# Designing a minibinder against Rotatin

The target was Rotatin from Astrocoeniina, possibly a single domain of it: MDDGINANGKRGKILSPAANCSFAVQPFIKKLGHEVEEIRVRALKNILFKLDHKLVCAVDLVHEKQLLINLLKWFNFSNPPLKSEVLRLLQILSKVGSFI

The starting minibinder was: EEEEEEEEEEEEEESLIPPNIGLIEALLNSGDYEKFEEEIDKRIEELEKKDTENAKLELAFYKLFYYLKKGDSEQIKEEIRVIVSFLLN

Structure prediction before any mutation:
């Protein structure tokens, strides 16, 4: 039962070129658009935590158009919380500059 | 001696309200890109004739979605900066 394992004890590390840093935040990107405010807030905090601790790269996040859309939709909600954090994230994305 | 009204539009400073992003997103996701571009172009032309701060904010949102569809990264960044500038105030 030792299917090619051990030097890489953690085969959990996936070296797929399609598995960029943004893949780790995909579930939270969807939740940014959730109808329940608490779910949106937790998702925003998770994404910011990963950015601030370099667990994901901003360059990878700009490829997620749904992230940008859901951040903009934040301001369509009444009295949205954490506006400055959303704006900070938008500023970070705008500095990276590779939305294509 | 009195303060004239210089057209203080200060409510707009406090009540700047973005357009309904969900409607714009739904139009984009419908796959009818011709209709998307027509609606966005029409709205941009209308907003460019207005001089209010809310119209300028709304314009930046429509331009942002337009450039998102076109894939114009430089214009996307510019419109994000404009939107952030308005919403920080």
């Amino acid at each position: 039962m030792d299917d090619g394992i051990n030097a890489n004890g953690k085969r959990g590390k996936i070296l797929s070129p399609a598995a960029n840093c943004s893949f780790a935040v995909q579930p939270f990107i969807k939740k940014l658009g959730h109808e329940v405010e608490e779910i949106r807030v937790r998702a925003l905090k998770n994404i910011l935590f990963k950015l601030d601790h370099k667990l994901v790269c901003a360059v990878d996040l700009v490829h997620e158009k749904q992230l940008l859309i859901n951040l903009l939709k934040w301001f369509n909600f009444s009295n949205p919380p954490l506006k400055s954090e959303v704006l900070r994230l938008l500023q970070i994305l705008s500095k990276v500059g590779s939305f294509i | 001696e009195e303060e004239e009204e210089e057209e203080e539009e200060e409510e707009e400073e406090e009540s700047l309200i973005p357009p309904n992003i969900g409607l714009i997103e739904a139009l984009l996701n419908s796959g009818d890109y011709e209709k998307f571009e027509e609606e966005i172009d029409k709205r941009i032309e209308e907003l460019e004739k207005k001089d209010t701060e809310n119209a300028k904010l709304e314009l930046a949102f429509y331009k942002l979605f337009y450039y998102l569809k076109k894939g114009d990264s430089e214009q996307i960044k510019e419109e994000i900066r404009v939107i952030v500038s308005f919403l920080l105030n």

All structures and binding effects described here were computed rather than measured.

Round 1. The binder's Gly22 was changed to Thr, Glu25 to Phe and Leu64 to Phe. Predicted affinity fell sharply, so the starting design remained the running best. Glu25, in helix 1, had formed a salt bridge with target Lys73 and a hydrogen bond to target Gln66, neither of which a phenylalanine side chain can supply. The variant could not be placed reliably on the target, however, so its contacts were unknown.

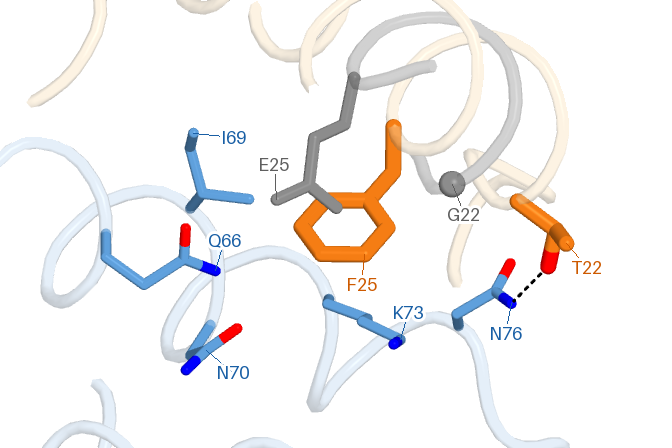
Glu25 to Phe and Gly22 to Thr near target Gln66, Ile69 and Lys73, with old side chains in gray, new ones in orange and target residues in blue. Dashes in these pictures mark polar contacts in a single prediction; the discussion ignores those that don't recur across predictions.

Round 2. With Ile21 to Glu and Gly22 to Glu in helix 1, the binder was predicted to bind far worse, and both were dropped. Ile21 had rested against target Leu72, Lys73 and Asn76. No dependable model of the new complex emerged, but burying a charge beside a leucine would probably be costly.

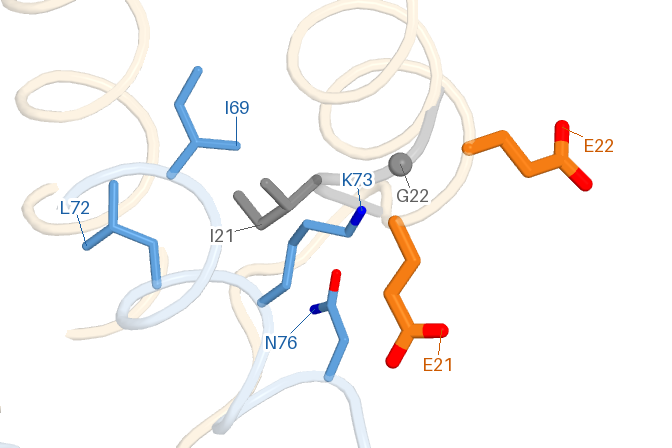
Ile21 to Glu and Gly22 to Glu, overlaid on the earlier design's pose, near target Leu72, Lys73 and Asn76.

Round 3. Phe61 to Tyr in binder helix 3 came with Leu88 to Ser in helix 4. Predicted affinity rose greatly, making this the running best. Tyr61 kept an aromatic ring against target Leu72, while the small, polar Ser88 largely withdrew from target Leu87. Binder Ile21 and Leu28 gained packing against target Ile69, and binder Phe65 against target Leu68, although other contacts disappeared. A better hydrophobic fit may explain the gain, but neither substitution could be credited alone.

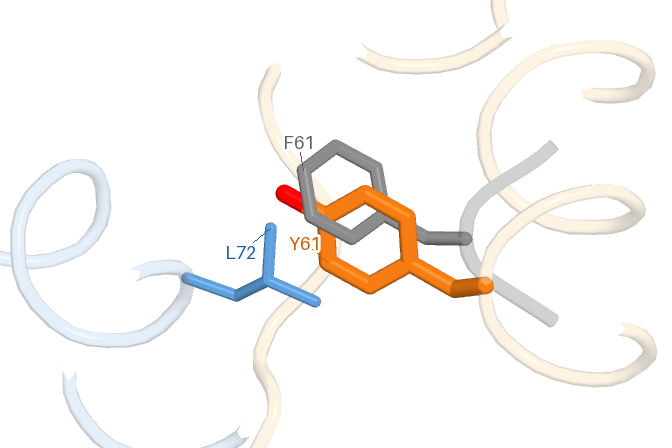
Phe61 to Tyr beside target Leu72.

Round 4. The binder substitutions Glu25 to Gln, Phe65 to Met and Val84 to Lys were together predicted to be very damaging and were discarded. The variant's placement was too uncertain to read. Gln lacks the charge that paired Glu25 with target Lys73, and Lys brings a charge where Val84 had met target Leu87 and Leu90. Losing the Phe65 ring from target Leu68, Ile69 and Leu72 may also have hurt.

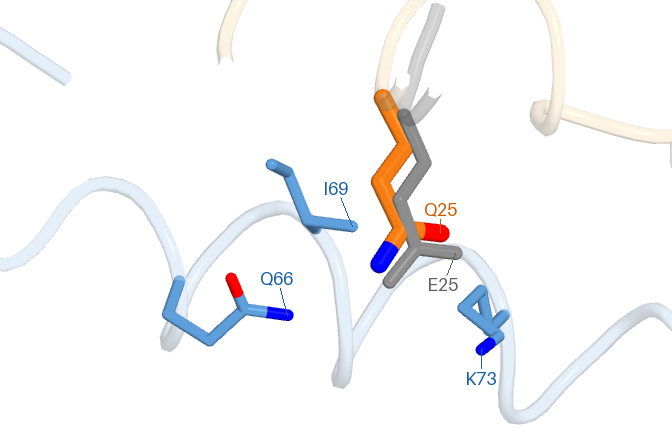
Glu25 to Gln near target Gln66, Ile69 and Lys73.

Round 5. Carrying Glu45 to Lys, Lys69 to Glu and Ser73 to Ile, the binder was predicted to bind more tightly and became the running best. None of the old residues had held a steady target contact. Now Glu69, in helix 3, formed a salt bridge with target Lys65, while Ile73 only grazed target Val62 and Lys45 stayed unengaged. The new charge pair was the likeliest contributor, though it was not tested alone.

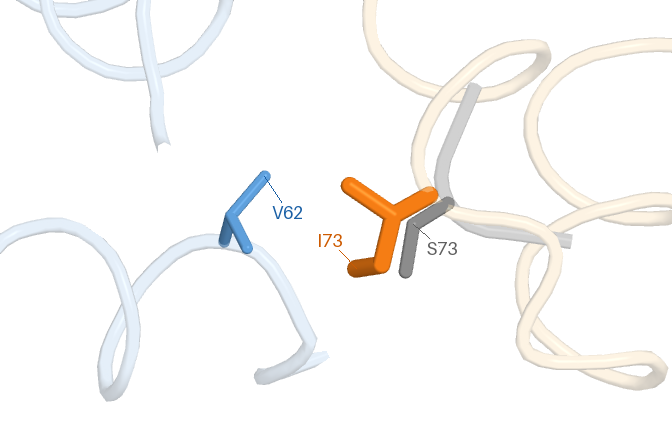
Ser73 to Ile beside target Val62.

Round 6. After Leu68 to Met and Ile80 to Thr in the binder, predicted affinity was lower, and neither was kept. Met68, in helix 3, traded target His63 for Ile69 and added a backbone hydrogen bond to target Lys65. Thr80 still touched target Leu90 and Ser94, but its polar hydroxyl may have suited the leucine less well. Binder helix 1 also lost some packing.

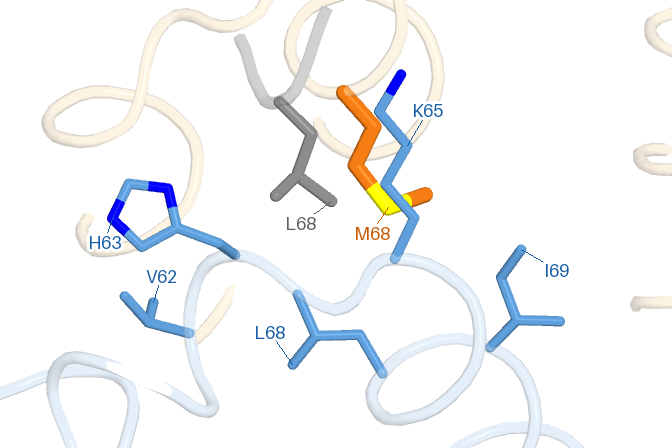
Binder Leu68 to Met among target His63, Lys65, Leu68 and Ile69.

Round 7. Ile21 to Asp and Leu64 to Ile gave a binder predicted to bind much more weakly, so the running best stood. No trustworthy bound arrangement was found. Ile21 had been nestled against target Ile69, Leu72 and Lys73, and as in round 2, an acid probably made a poor substitute there. The change to Leu64, which had touched target Leu68, could also have contributed.

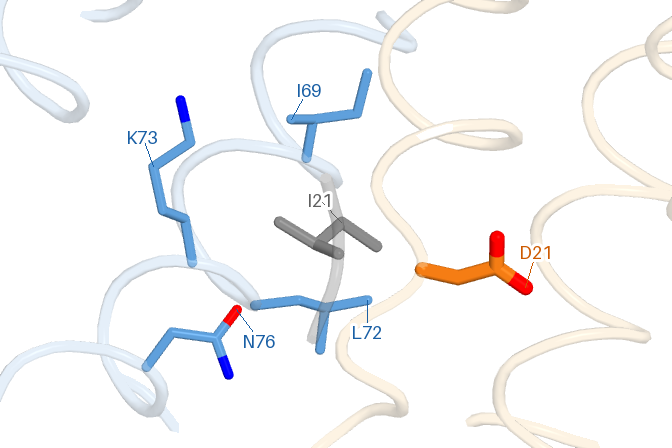
Ile21 to Asp, overlaid on the earlier design's pose, near target Ile69, Leu72 and Lys73.

Round 8. The binder took Ile17 to Arg, Glu25 to Leu and Leu68 to Ile. Predicted affinity fell steeply, and the set was dropped. Leu25 still lay against target Ile69 but lost the salt bridge to target Lys73, a plausible cause. Ile68, which branches closer to the backbone than leucine, no longer reached target His63. Loop position 17 made no lasting contact in either form.

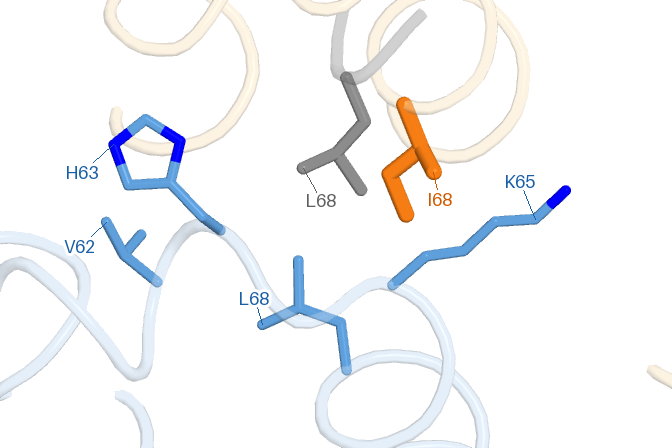
Binder Leu68 to Ile near target His63, Lys65 and Leu68.

Round 9. A binder with Pro18 to Glu, Leu68 to Val and Lys77 to Asn was predicted to bind far worse and was set aside. Its loop lost the proline's packing against target Phe75, and Val68 held on to target Lys65 alone. In helix 4, Asn77 reached only target Ser94, whereas the long lysine had also spanned target Lys95 and Val96. Any of these retreats could have mattered.

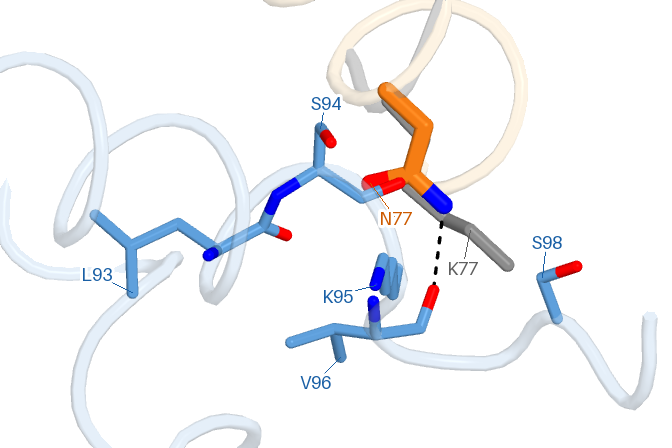
Lys77 to Asn alongside target Ser94, Lys95 and Val96.

Round 10. Glu13 to Gly and Ile80 to Leu in the binder were predicted to be tolerated, with no clear gain, so neither was carried forward. Loop position 13 had no steady partner before or after. Leu80 stayed on target Ser94 and exchanged target Leu90 for Leu93, suggesting that this patch could accept either hydrophobic shape.

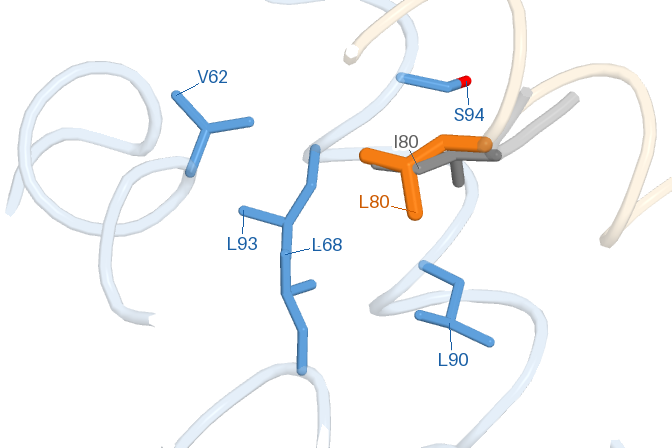
Ile80 to Leu near target Leu90, Leu93 and Ser94.

Round 11. Changing binder Asp41 to Glu and Arg81 to Lys left predicted affinity about the same, and the running best was retained. Both substitutions preserved charge. Position 41, in helix 2, remained out of steady contact. Lys81 settled against target Ser94, which the arginine had only brushed, apparently to little effect.

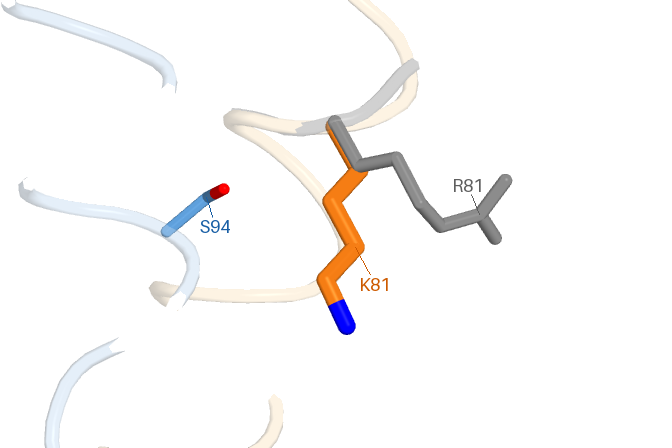
Arg81 to Lys beside target Ser94.

Round 12. Glu25 to Leu was paired with Ile80 to Leu. This binder was predicted to bind much more weakly and was rejected. Because Ile80 to Leu had been tolerated in round 10, the comparison pointed to position 25. Leu25 preserved packing against target Ile69 but could not pair with target Lys73, so the glutamate's charge was probably what counted.

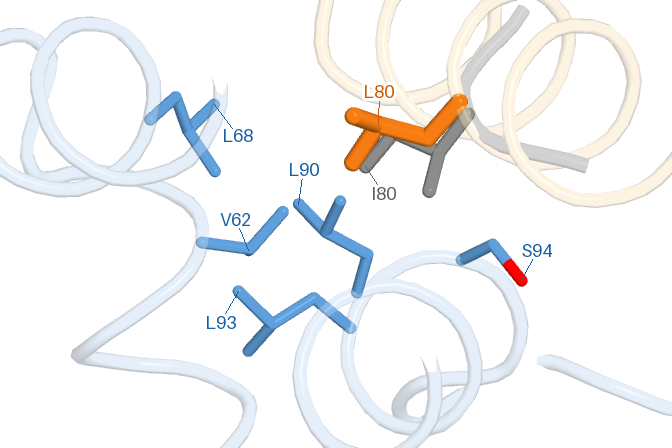
Ile80 to Leu among target Leu68, Leu90, Leu93 and Ser94.

Round 13. With Glu25 to Gly and Lys77 to Leu, the binder's predicted affinity was far lower, and the pair was discarded. Glycine, having no side chain, gave up both target Ile69 and Lys73, and may also have loosened helix 1. Leu77 still touched target Ser94 but lost the lysine's wider packing and its hydrogen bond to the backbone of target Val96.

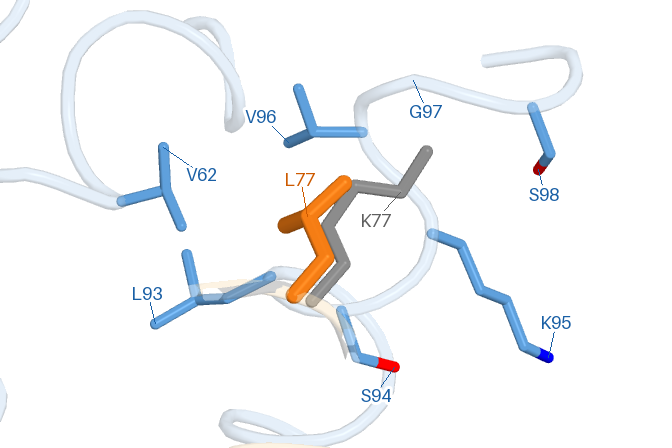
Lys77 to Leu alongside target Ser94, Lys95 and Val96.

Round 14. Ile73 to Tyr and Val84 to Met, both in binder helix 4, were predicted to be damaging as a pair and were not kept. Tyr73 lay against target Val62 and His63, hydrogen bonding to the latter. Meanwhile, Met84 and the binder's own Leu87 both lost touch with target Leu87. That hydrophobic loss may have outweighed the tyrosine's gains.

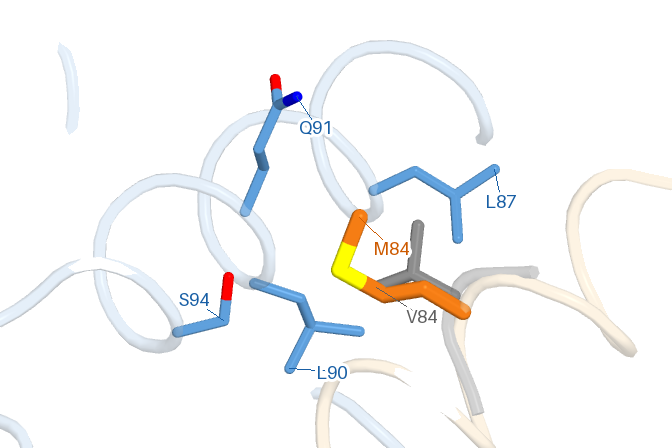
Val84 to Met near target Leu87, Leu90 and Gln91.

Round 15. The binder received Glu69 to Ala and Leu87 to His. Predicted affinity fell a long way, leaving the running best unchanged. Ala69 removed the salt bridge to target Lys65, which fitted the reading of round 5. His87 still met target Phe75 and Leu87, but a more polar ring on that oily surface may have carried its own cost.

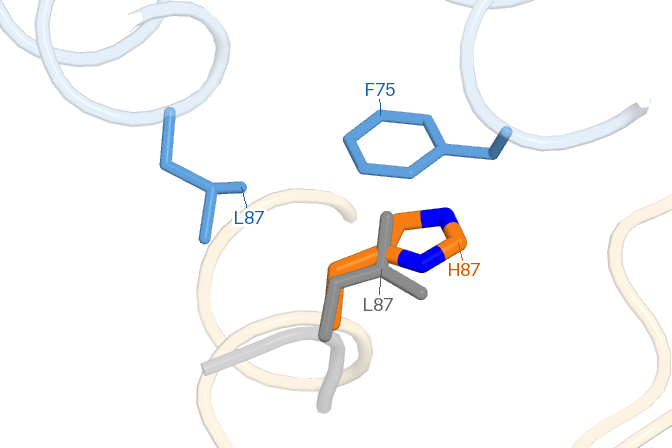
Binder Leu87 to His beside target Phe75 and Leu87.

Round 16. Pro18 to Val, Phe65 to Met and Leu68 to Tyr produced a binder predicted to bind far worse, and it was dropped. Val18 lost target Phe75, and Met65 lost target Leu68 and Leu72. Tyr68 gained a hydrogen bond to the backbone of target Val62, but the backbone hydrogen bonds from binder Pro19 and Ile21 to target Asn76 vanished. The loop may have slipped without its rigid proline.

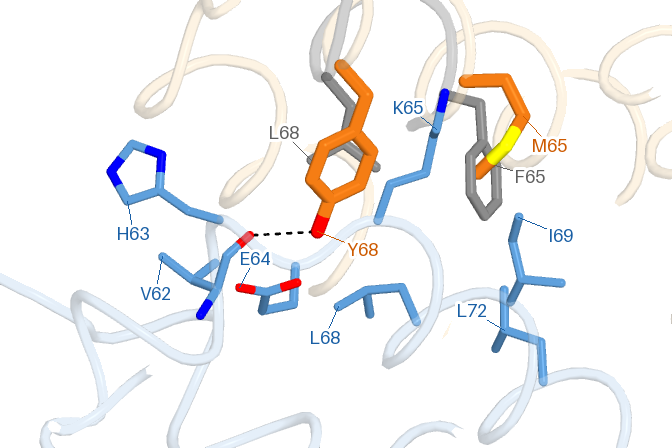
Binder Leu68 to Tyr and Phe65 to Met near target Val62, Lys65, Leu68 and Leu72.

The best design overall came from round 5 and was predicted to bind far better than the start. It carried Phe61 to Tyr, Leu88 to Ser, Glu45 to Lys, Lys69 to Glu and Ser73 to Ile.

Its sequence was: EEEEEEEEEEEEEESLIPPNIGLIEALLNSGDYEKFEEEIDKRIKELEKKDTENAKLELAYYKLFYYLEKGDIEQIKEEIRVIVSFLSN

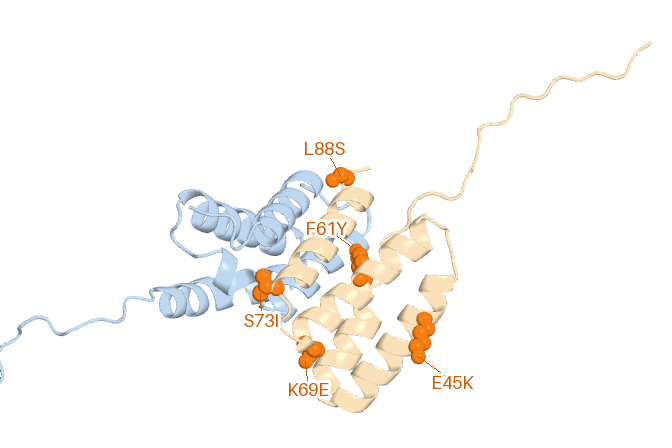
The whole final complex, with the target in pale blue, the binder in pale orange and side chains that differ from the start as orange spheres.

Against this target, the predictions favor a hydrophobic face flanked by acids. Binder Ile21, Leu28, Tyr61, Leu64, Phe65 and Leu68 covered the patch around target Leu68, Ile69 and Leu72, while binder Ile80, Val84 and Leu87 extended the nonpolar surface to target Leu90, Leu87 and Phe75. Binder Glu25 and Glu69 paired with target Lys73 and Lys65, respectively, with the stronger evidence behind Glu25.

The predictions also favor keeping binder Pro18 on target Phe75, the nearby backbone bonded to target Asn76, and the long Lys77 along target Ser94 to Val96. They argue against removing either acid, putting charge at binder positions 21 or 84, adding polarity at 80 or 87, or reshaping 65 or 68, although these lessons came from grouped substitutions. Extra hydrogen bonds did not rescue predicted affinity when existing packing was lost.